# Mutating a minibinder against a Treponema C39 family peptidase

The target, a C39 family peptidase from Treponema (possibly one domain of it): MDFQDGFKCSGFSFAFVMRHWNISADGNSAYEKMPNKMRGGYVYPKGIFNFLSKNGFKVKYCRGNLNSLKNAVATGNPVIAMIKIRPDKNWLHYVPVVGYDGQNIFVAESLAELSNCNEPHYNRRIPAKEFKKLWNTAMPKMPLYANTFFTVER

The 76-residue starting binder: MVKSVKFKVEEYRGKPVLKLDIDDDILGQIMYIFLDDGVSFEKARKIAKEGNKEVKGKTILEVAKIVKKLQKKAIN

Folding the sequences together gives this model.
């Protein structure tokens, strides 16, 4: 899938949340149902919030720092971060954040070309310093949206 | 220009957070802004009061700049 033509990562992040509670879900079909899409297919954060809420989850949209993100992940509930695909491009991406250590953030990556490991619970390790650069996602179309993530409870 | 913007202090897991409520047709949503661990409820309330004063009559781009400034004030 070409990132320039579609932003279906929101659907795959939703499917990840569903599977966390053993509910079958398909990322492509979820994406097609999501509201609040930009021209070009990227789902606004409002759309992810609305779709998760419609499906019975308790959702908070948060802005913070690495410490607040790690604290949210440590609860064991699903966390979805909005990041750039590359630090030098405003190509936005949603990824589940599943863990961390002293040096890295661990994500469940739905884009095969961004995978860099083969662990049981995550397939991408991002150095914390690099993650902070990718996580700086504020732009003219979404000027408030840097260092943001969703927390999802059932 | 946004229809309304409001800051409120709430408690999350024993700590203050800023709840930012933006009424805007495209970008409007509630956002929970996490503060540094050392920020007291008293300081958080002062930040929210300042934020509410500053955001009156502002565009969404101007509100974003105000939020960034307020977060810097909340850093140790």
């Amino acid at each position: 899938m070409d990132f320039q033509d579609g932003f279906k990562c929101s659907g795959f992040s939703f499917a990840f949340v569903m599977r966390h509670w053993n509910i079958s879900a398909d990322g492509n079909s979820a994406y097609e149902k999501m509201p609040n899409k930009m021209r070009g297919g990227y789902v606004y954060p409002k759309g992810i919030f609305n779709f998760l809420s419609k499906n019975g989850f308790k959702v908070k949209y948060c802005r913070g720092n690495l410490n607040s993100l790690k604290n949210a992940v440590a609860t064991g509930n699903p966390v979805i971060a909005m990041i750039k695909i590359r630090p030098d491009k405003n190509w936005l991406h949603y990824v589940p954040v599943v863990g961390y250590d002293g040096q890295n953030i661990f994500v469940a990556e739905s884009l095969a070309e961004l995978s860099n490991c083969n662990e049981p619970h995550y397939n991408r390790r991002i150095p914390a310093k690099e993650f902070k650069k990718l996580w700086n996602t504020a732009m003219p179309k979404m000027p408030l949206y840097a260092n943001t993530f969703f927390t999802v409870e059932r | 220009m946004v229809k309304s913007v409001k800051f409120k202090v709430e408690e999350y897991r024993g700590k203050p957070v800023l709840k930012l409520d933006i009424d805007d047709d495209i970008l409007g949503q509630i956002m929970y802004i996490f503060l540094d661990d050392g920020v007291s409820f008293e300081k958080a309330r002062k930040i929210a009061k300042e934020g509410n004063k500053e955001v009156k009559g502002k565009t969404i781009l101007e509100v974003a700049k105000i939020v960034k400034k307020l977060q810097k004030k909340a850093i140790n």

At the site, the binder's third strand paired with a target strand, Y32 and F34 making backbone hydrogen bonds to the target's Y61 and R63. Nearby, the target's P143 and L144 loop lay against the binder's second strand and second helix. All structures and binding changes here are computed predictions, not observations.

## Design 1: L27E

The binder's L27, in strand 3, rested against the target's Y44 and made a backbone hydrogen bond to Y145. With glutamate there, the design was predicted to bind better and became the running best.

E27 kept the Y44 contact, hydrogen-bonded to Y145 and reached K46, although the binder's D25 lost its bond to that lysine. An acid plausibly suits a spot beside a positive charge and tyrosine hydroxyls.

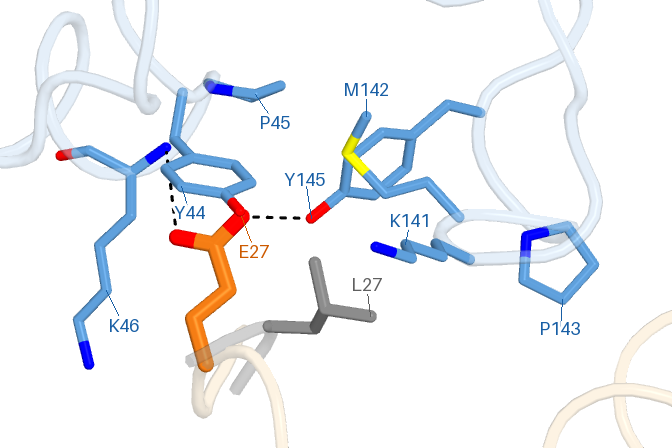
L27E near the target's Y44, K46 and Y145, with the old side chain gray, the new one orange and target residues blue. Throughout, dashed lines are the polar contacts of just the one model drawn; the text follows the consensus of the predictions, so the two can differ.

## Design 2: M31Q

M31, also in strand 3, lay among the target's Y61, R63, L144 and Y145. Glutamine was expected to reduce affinity and was not kept.

Q31 touched the target's F49 and bonded to the Y61 backbone, while neighbouring I30 took over several of methionine's partners, suggesting a shifted strand. The binder's L20 and I22 lost the target's L144, and E27 lost its Y145 bond, which may explain the cost.

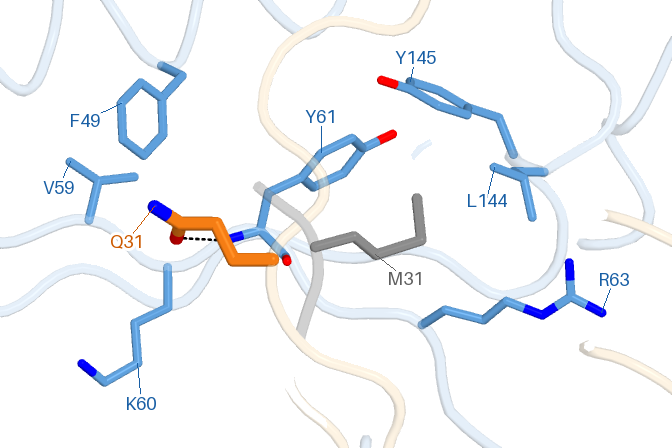
M31Q with the target's F49, Y61, R63, L144 and Y145.

## Design 3: L61K

The binder's L61, in helix 2, leaned on the target's P143. Lysine left predicted binding about the same, so leucine stayed. K61 only grazed the proline, suggesting that this contact contributed little.

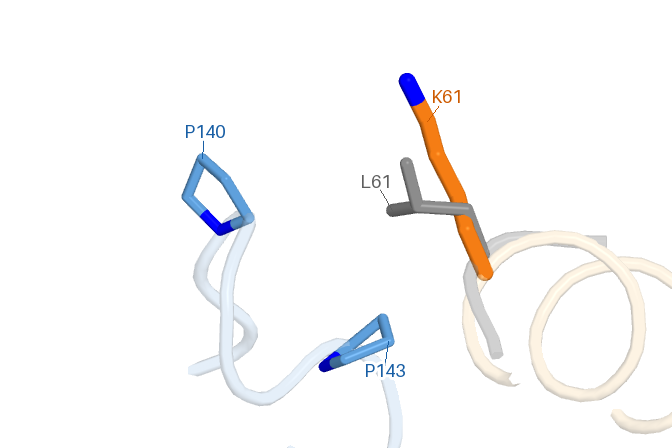
L61K beside the target's P140 and P143.

## Design 4: A74S

A74, late in binder helix 2, had no lasting contact with the target. The serine variant was predicted to bind better and became the running best.

S74 made no steady contact either. Elsewhere, the binder's I33 met the target's R63, and E27 left Y44. The contacts do not clearly explain the gain.

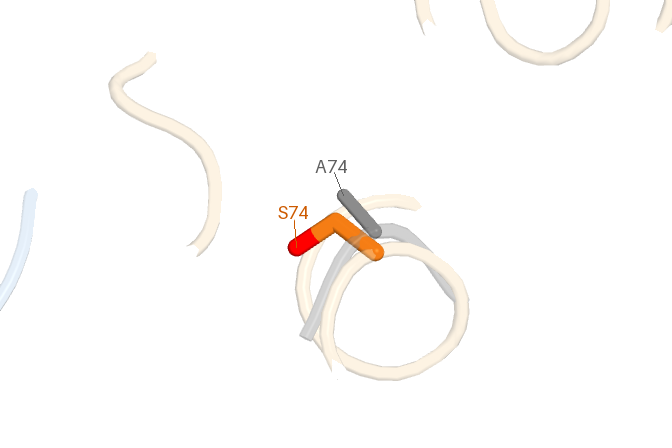
A74S, with no target residue close enough to draw.

## Design 5: M31Q with S74 in place

The binder's M31 still touched the target's Y61, R63, L144 and Y145. This time glutamine made little difference to expected affinity, and it was not carried forward.

Q31 again met the target's F49 and Y61 backbone, with I30 covering Y61, L144 and Y145. Unlike in design 2, the binder's L20 and I22 did not lose contacts with L144, perhaps sparing it the penalty.

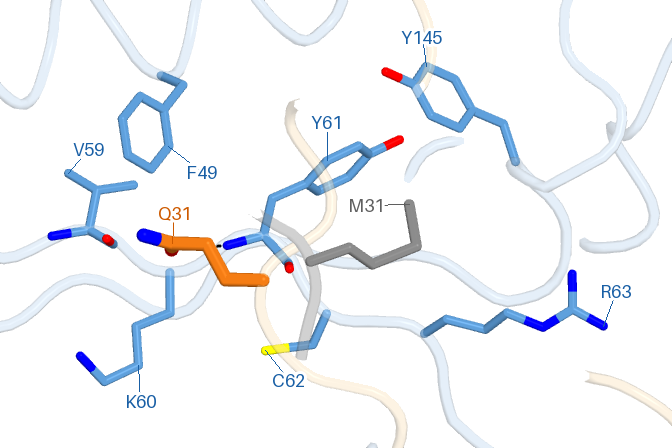
M31Q amid the target's F49, Y61, R63 and Y145.

## Design 6: L35S

L35, in the binder loop after strand 3, had no steady target partner. With serine, the design was predicted to bind far worse and was dropped.

S35 had no partner either, but contacts moved elsewhere: the binder's I33 lost the target's R63, and I60 lost L144. Leucine may support the binder's own fold, a job that a small polar side chain would do poorly.

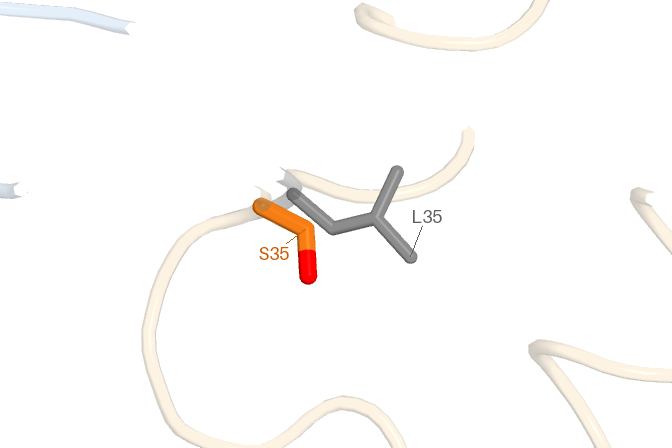
L35S, with no target residue within drawing distance.

## Design 7: Y12I

Y12, in binder strand 1, only brushed the target's A72, T75 and T151. Isoleucine was expected to enhance affinity and joined the running best.

I12 settled against the target's K60, though I33 lost its R63 contact. A compact, branched side chain favors strands and may fit the hydrocarbon stem of lysine better than a bulky ring.

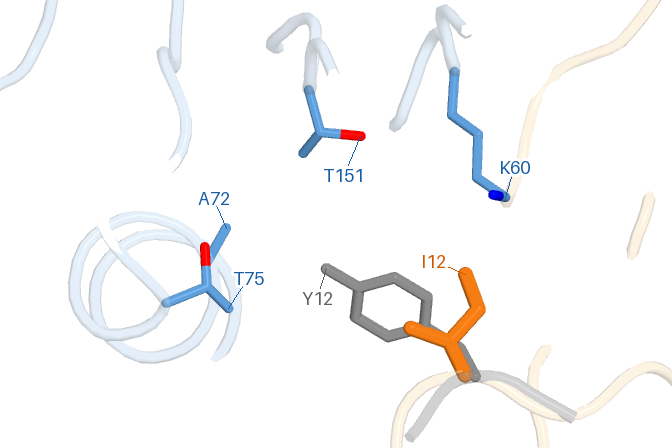
Y12I with the target's K60, A72, T75 and T151.

## Design 8: F34I

The binder's F34, just past strand 3, touched the target's C62, S68 and F149 and paired with the R63 backbone. Predicted binding hardly changed with isoleucine, and phenylalanine stayed.

I34 gave up F149, added side-on contact with R63 and G64, and preserved the backbone pairing. A hydrophobic side chain here apparently need not be aromatic.

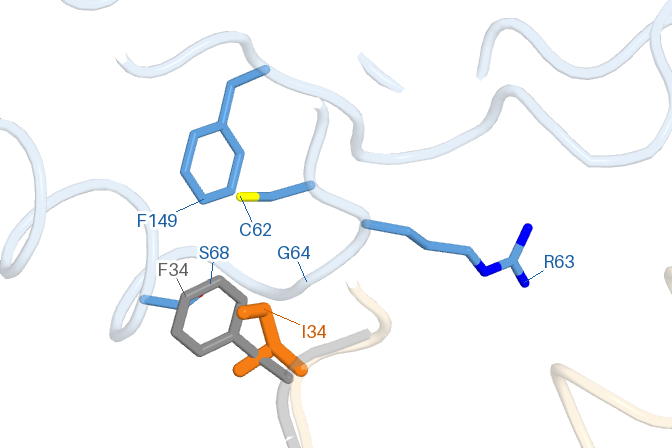
F34I among the target's C62, R63, G64, S68 and F149.

## Design 9: V5A + M31Q

V5, in binder strand 1, made no steady target contact, while M31 lay against the target's Y61, R63, L144 and Y145. The pair was predicted to bind about as well as the running best and was not kept.

A5 stayed off the interface. Q31 repeated its arrangement with F49 and Y61, and I30 again filled in, probably offsetting the loss of methionine.

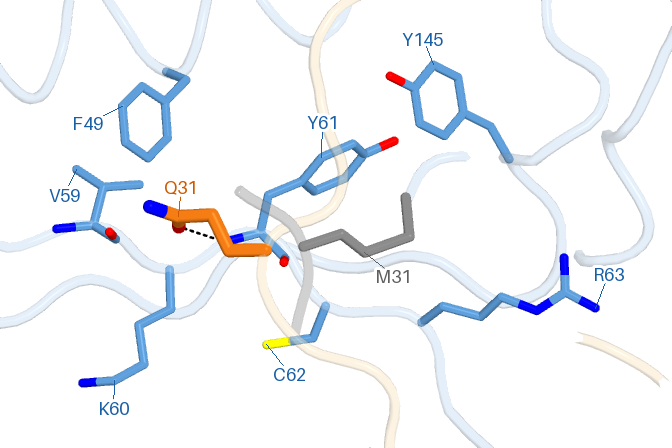
M31Q, made alongside V5A, near the target's F49, Y61, R63 and Y145.

## Design 10: E27A + I30N

In binder strand 3, E27 now rested on the target's L144 and Y145, and I30 skimmed Y61. Expected affinity was essentially unchanged, so neither mutation was adopted.

A27 made a backbone bond to Y145, and N30 remained marginal. The binder's G28 and Q29 gained backbone bonds to the target's K46 and Y145, respectively, possibly compensating for the missing glutamate.

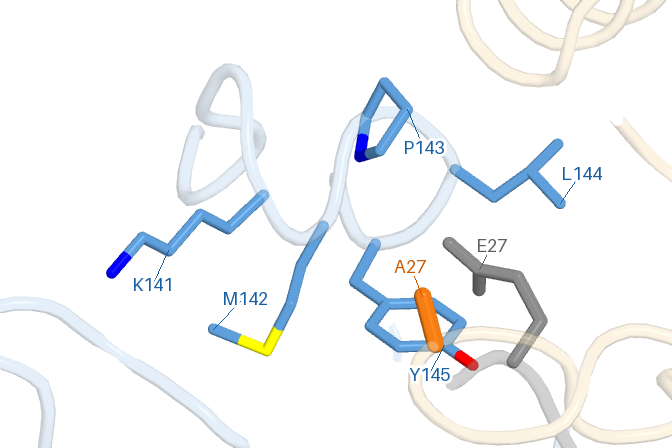
E27A, made alongside I30N, by the target's K141, L144 and Y145.

## Design 11: K68A

The binder's K68, in helix 2, only just reached the target's R63. Alanine gave much the same predicted binding and was set aside. Its contact was equally faint, suggesting that lysine neither helped nor appreciably repelled the arginine.

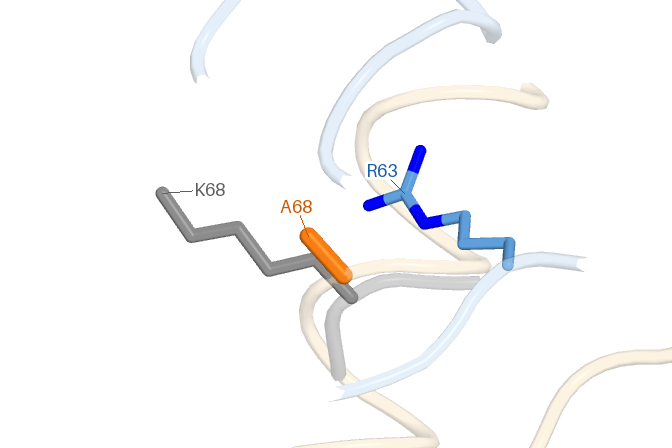
K68A and the target's R63.

## Design 12: Y32D

Y32, in binder strand 3, covered the target's K60 and C62 while its backbone paired with Y61 and R63. Aspartate was predicted to bind far worse and was discarded.

The variant could not be placed reliably on the target, so its contacts are unknown. Aspartate is short and a poor strand former, and it may have undermined the pairing.

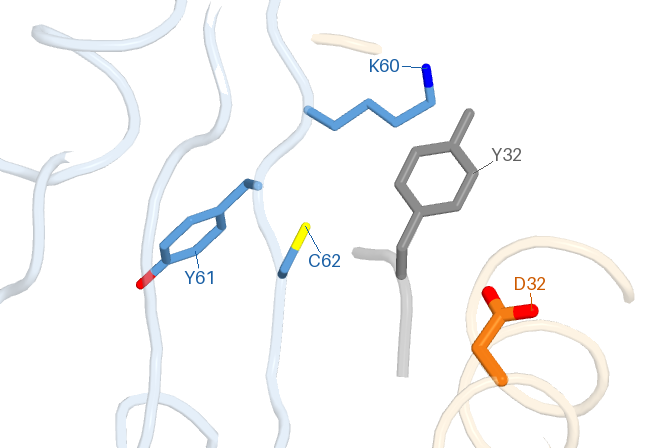
Y32D laid onto the earlier design's pose, with the target's K60, Y61 and C62.

## Design 13: E27K + V67Y

The binder's E27 touched the target's L144 and Y145, and V67, in helix 2, touched R63 and L144. Together the mutations were expected to reduce affinity sharply, and both were dropped.

K27 met Y44 and made a backbone bond to Y145. Y67 kept valine's partners, but the binder's L20 lost L144 and Q71 lost its bond to R63. Repulsion near the target's K46 or crowding by tyrosine could be responsible, but neither mutation was tested alone.

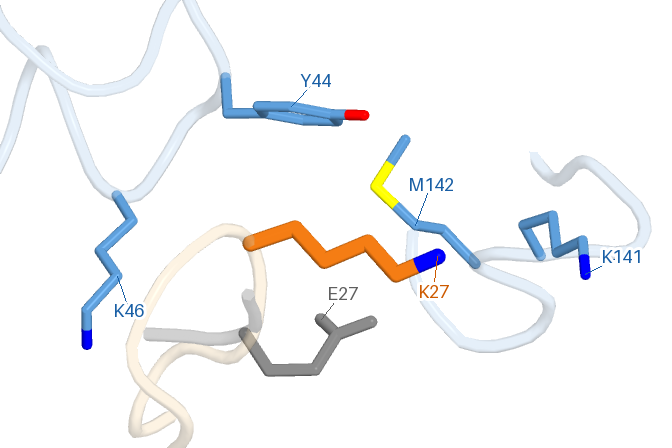
E27K, made alongside V67Y, with the old binder laid onto the new pose near the target's Y44, K46 and K141.

## Design 14: D24R

D24, in binder strand 2, had no steady hold on the target. Arginine was predicted to bind about equally well and was not retained. It hydrogen-bonded to the backbone of the target's K141, but such a peripheral bond may gain little over bonding to water.

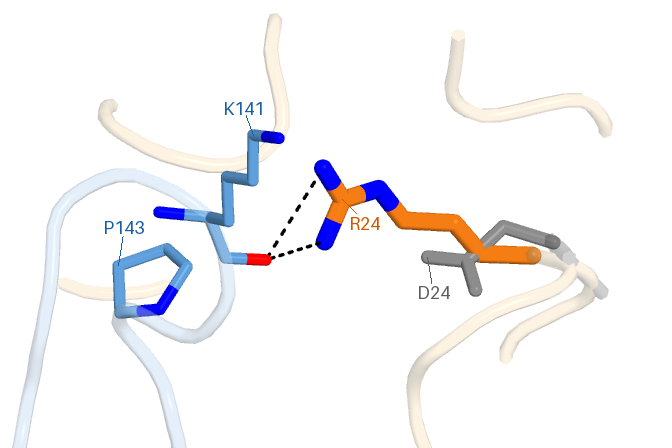
D24R next to the target's K141 and P143.

## Design 15: D24Y + M31Q

The binder's D24 lacked a steady partner, and M31 sat among the target's Y61, R63, L144 and Y145. This combination was predicted to bind better and became the running best.

Y24 lightly touched the target's K141, M142 and Y145. Q31 now stayed against Y61 and R63 and hydrogen-bonded to the L144 backbone. The binder's I22, I26 and E27 gained contacts with L144, K141 and Y44, respectively. Tyrosine may have helped glutamine settle differently, but D24Y was never tried alone, so the credit belongs to the pair.

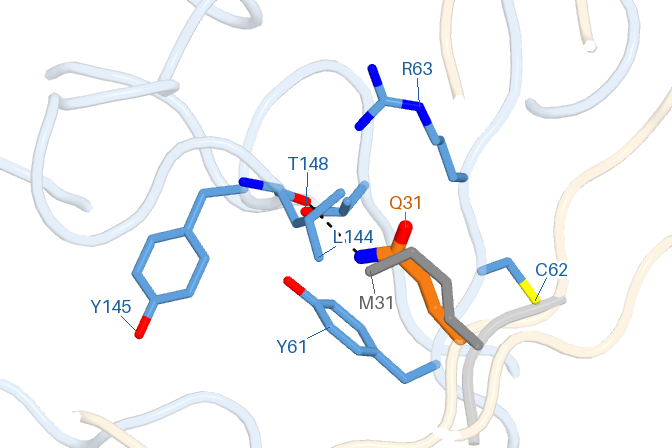
M31Q, made alongside D24Y, with the target's Y61, R63, L144 and Y145.

## Design 16: R13M

R13, in the binder loop after strand 1, lay against the target's T75. Methionine was expected to reduce affinity, so arginine stayed.

M13 touched the target's N71 and A72 instead, and the binder's V67 lost L144. That loss may matter, or this edge may prefer a polar side chain.

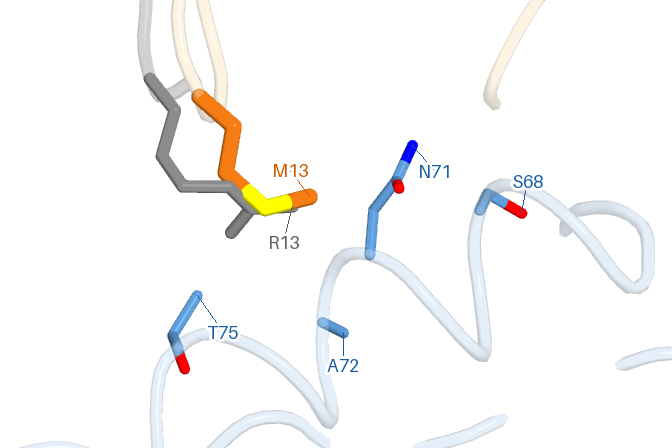
R13M beside the target's N71, A72 and T75.

## Design 17: E27D + Y32N

The binder's E27 touched the target's Y44 and hydrogen-bonded to Y145 and the K46 backbone. Y32 covered K60 and C62 and paired with Y61 and R63. The double mutant was predicted to bind worse and was not kept.

The shorter D27 held Y44 and Y145 and reached M142, but lost K46. N32 preserved the pairing but lost K60, and the binder's I60 lost L144. Either mutation could be responsible, though design 12 also suggests that a small polar residue is a poor substitute for Y32.

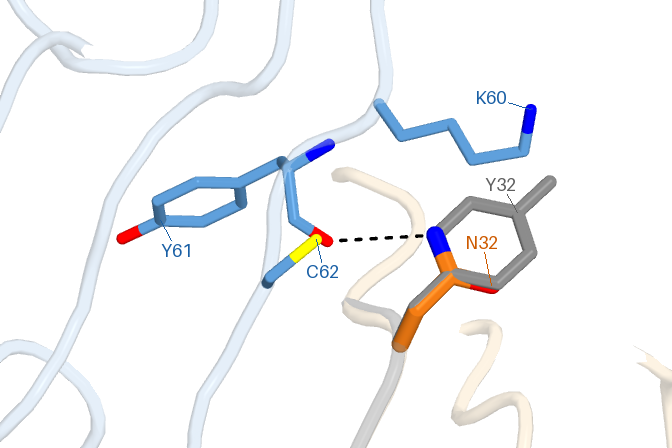
Y32N, made alongside E27D, with the target's K60, Y61 and C62.

## The overall best

Design 15, carrying Y12I + D24Y + L27E + M31Q + A74S, was predicted to bind far better than the start, with a confidently modelled interface.

Its sequence: MVKSVKFKVEEIRGKPVLKLDIDYDIEGQIQYIFLDDGVSFEKARKIAKEGNKEVKGKTILEVAKIVKKLQKKSIN

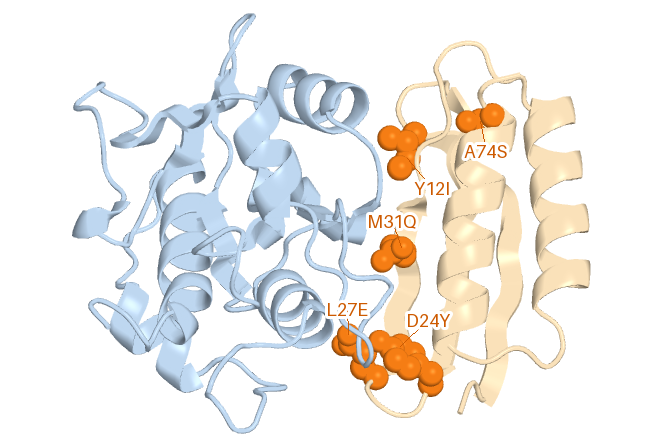
The whole final complex, with the target pale blue, the binder pale orange and side chains that differ from the start as orange spheres.

## What this target wants from a binder

The predictions favor a strand paired with the target's Y61 and R63 through binder positions 32 and 34. They favor tyrosine at 32 and a hydrophobic side chain at 34, with isoleucine at 12 against the target's K60. They also favor hydrophobic cover for the target's P143 and L144, supplied by the binder's L20, I22, I60, A64 and V67. Several designs with poorer predicted binding lost part of that cover.

Near the target's Y44, K46 and Y145, glutamate at binder position 27 was preferred to leucine, although alanine was tolerated alongside I30N. Glutamine at 31 was favored only together with tyrosine at 24, and serine at 74 helped for unclear reasons.

The predictions argue against aspartate at 32, methionine at 13, and the pairs E27K + V67Y and E27D + Y32N. They also argue against serine in place of L35, a residue that mattered without any steady contact with the target.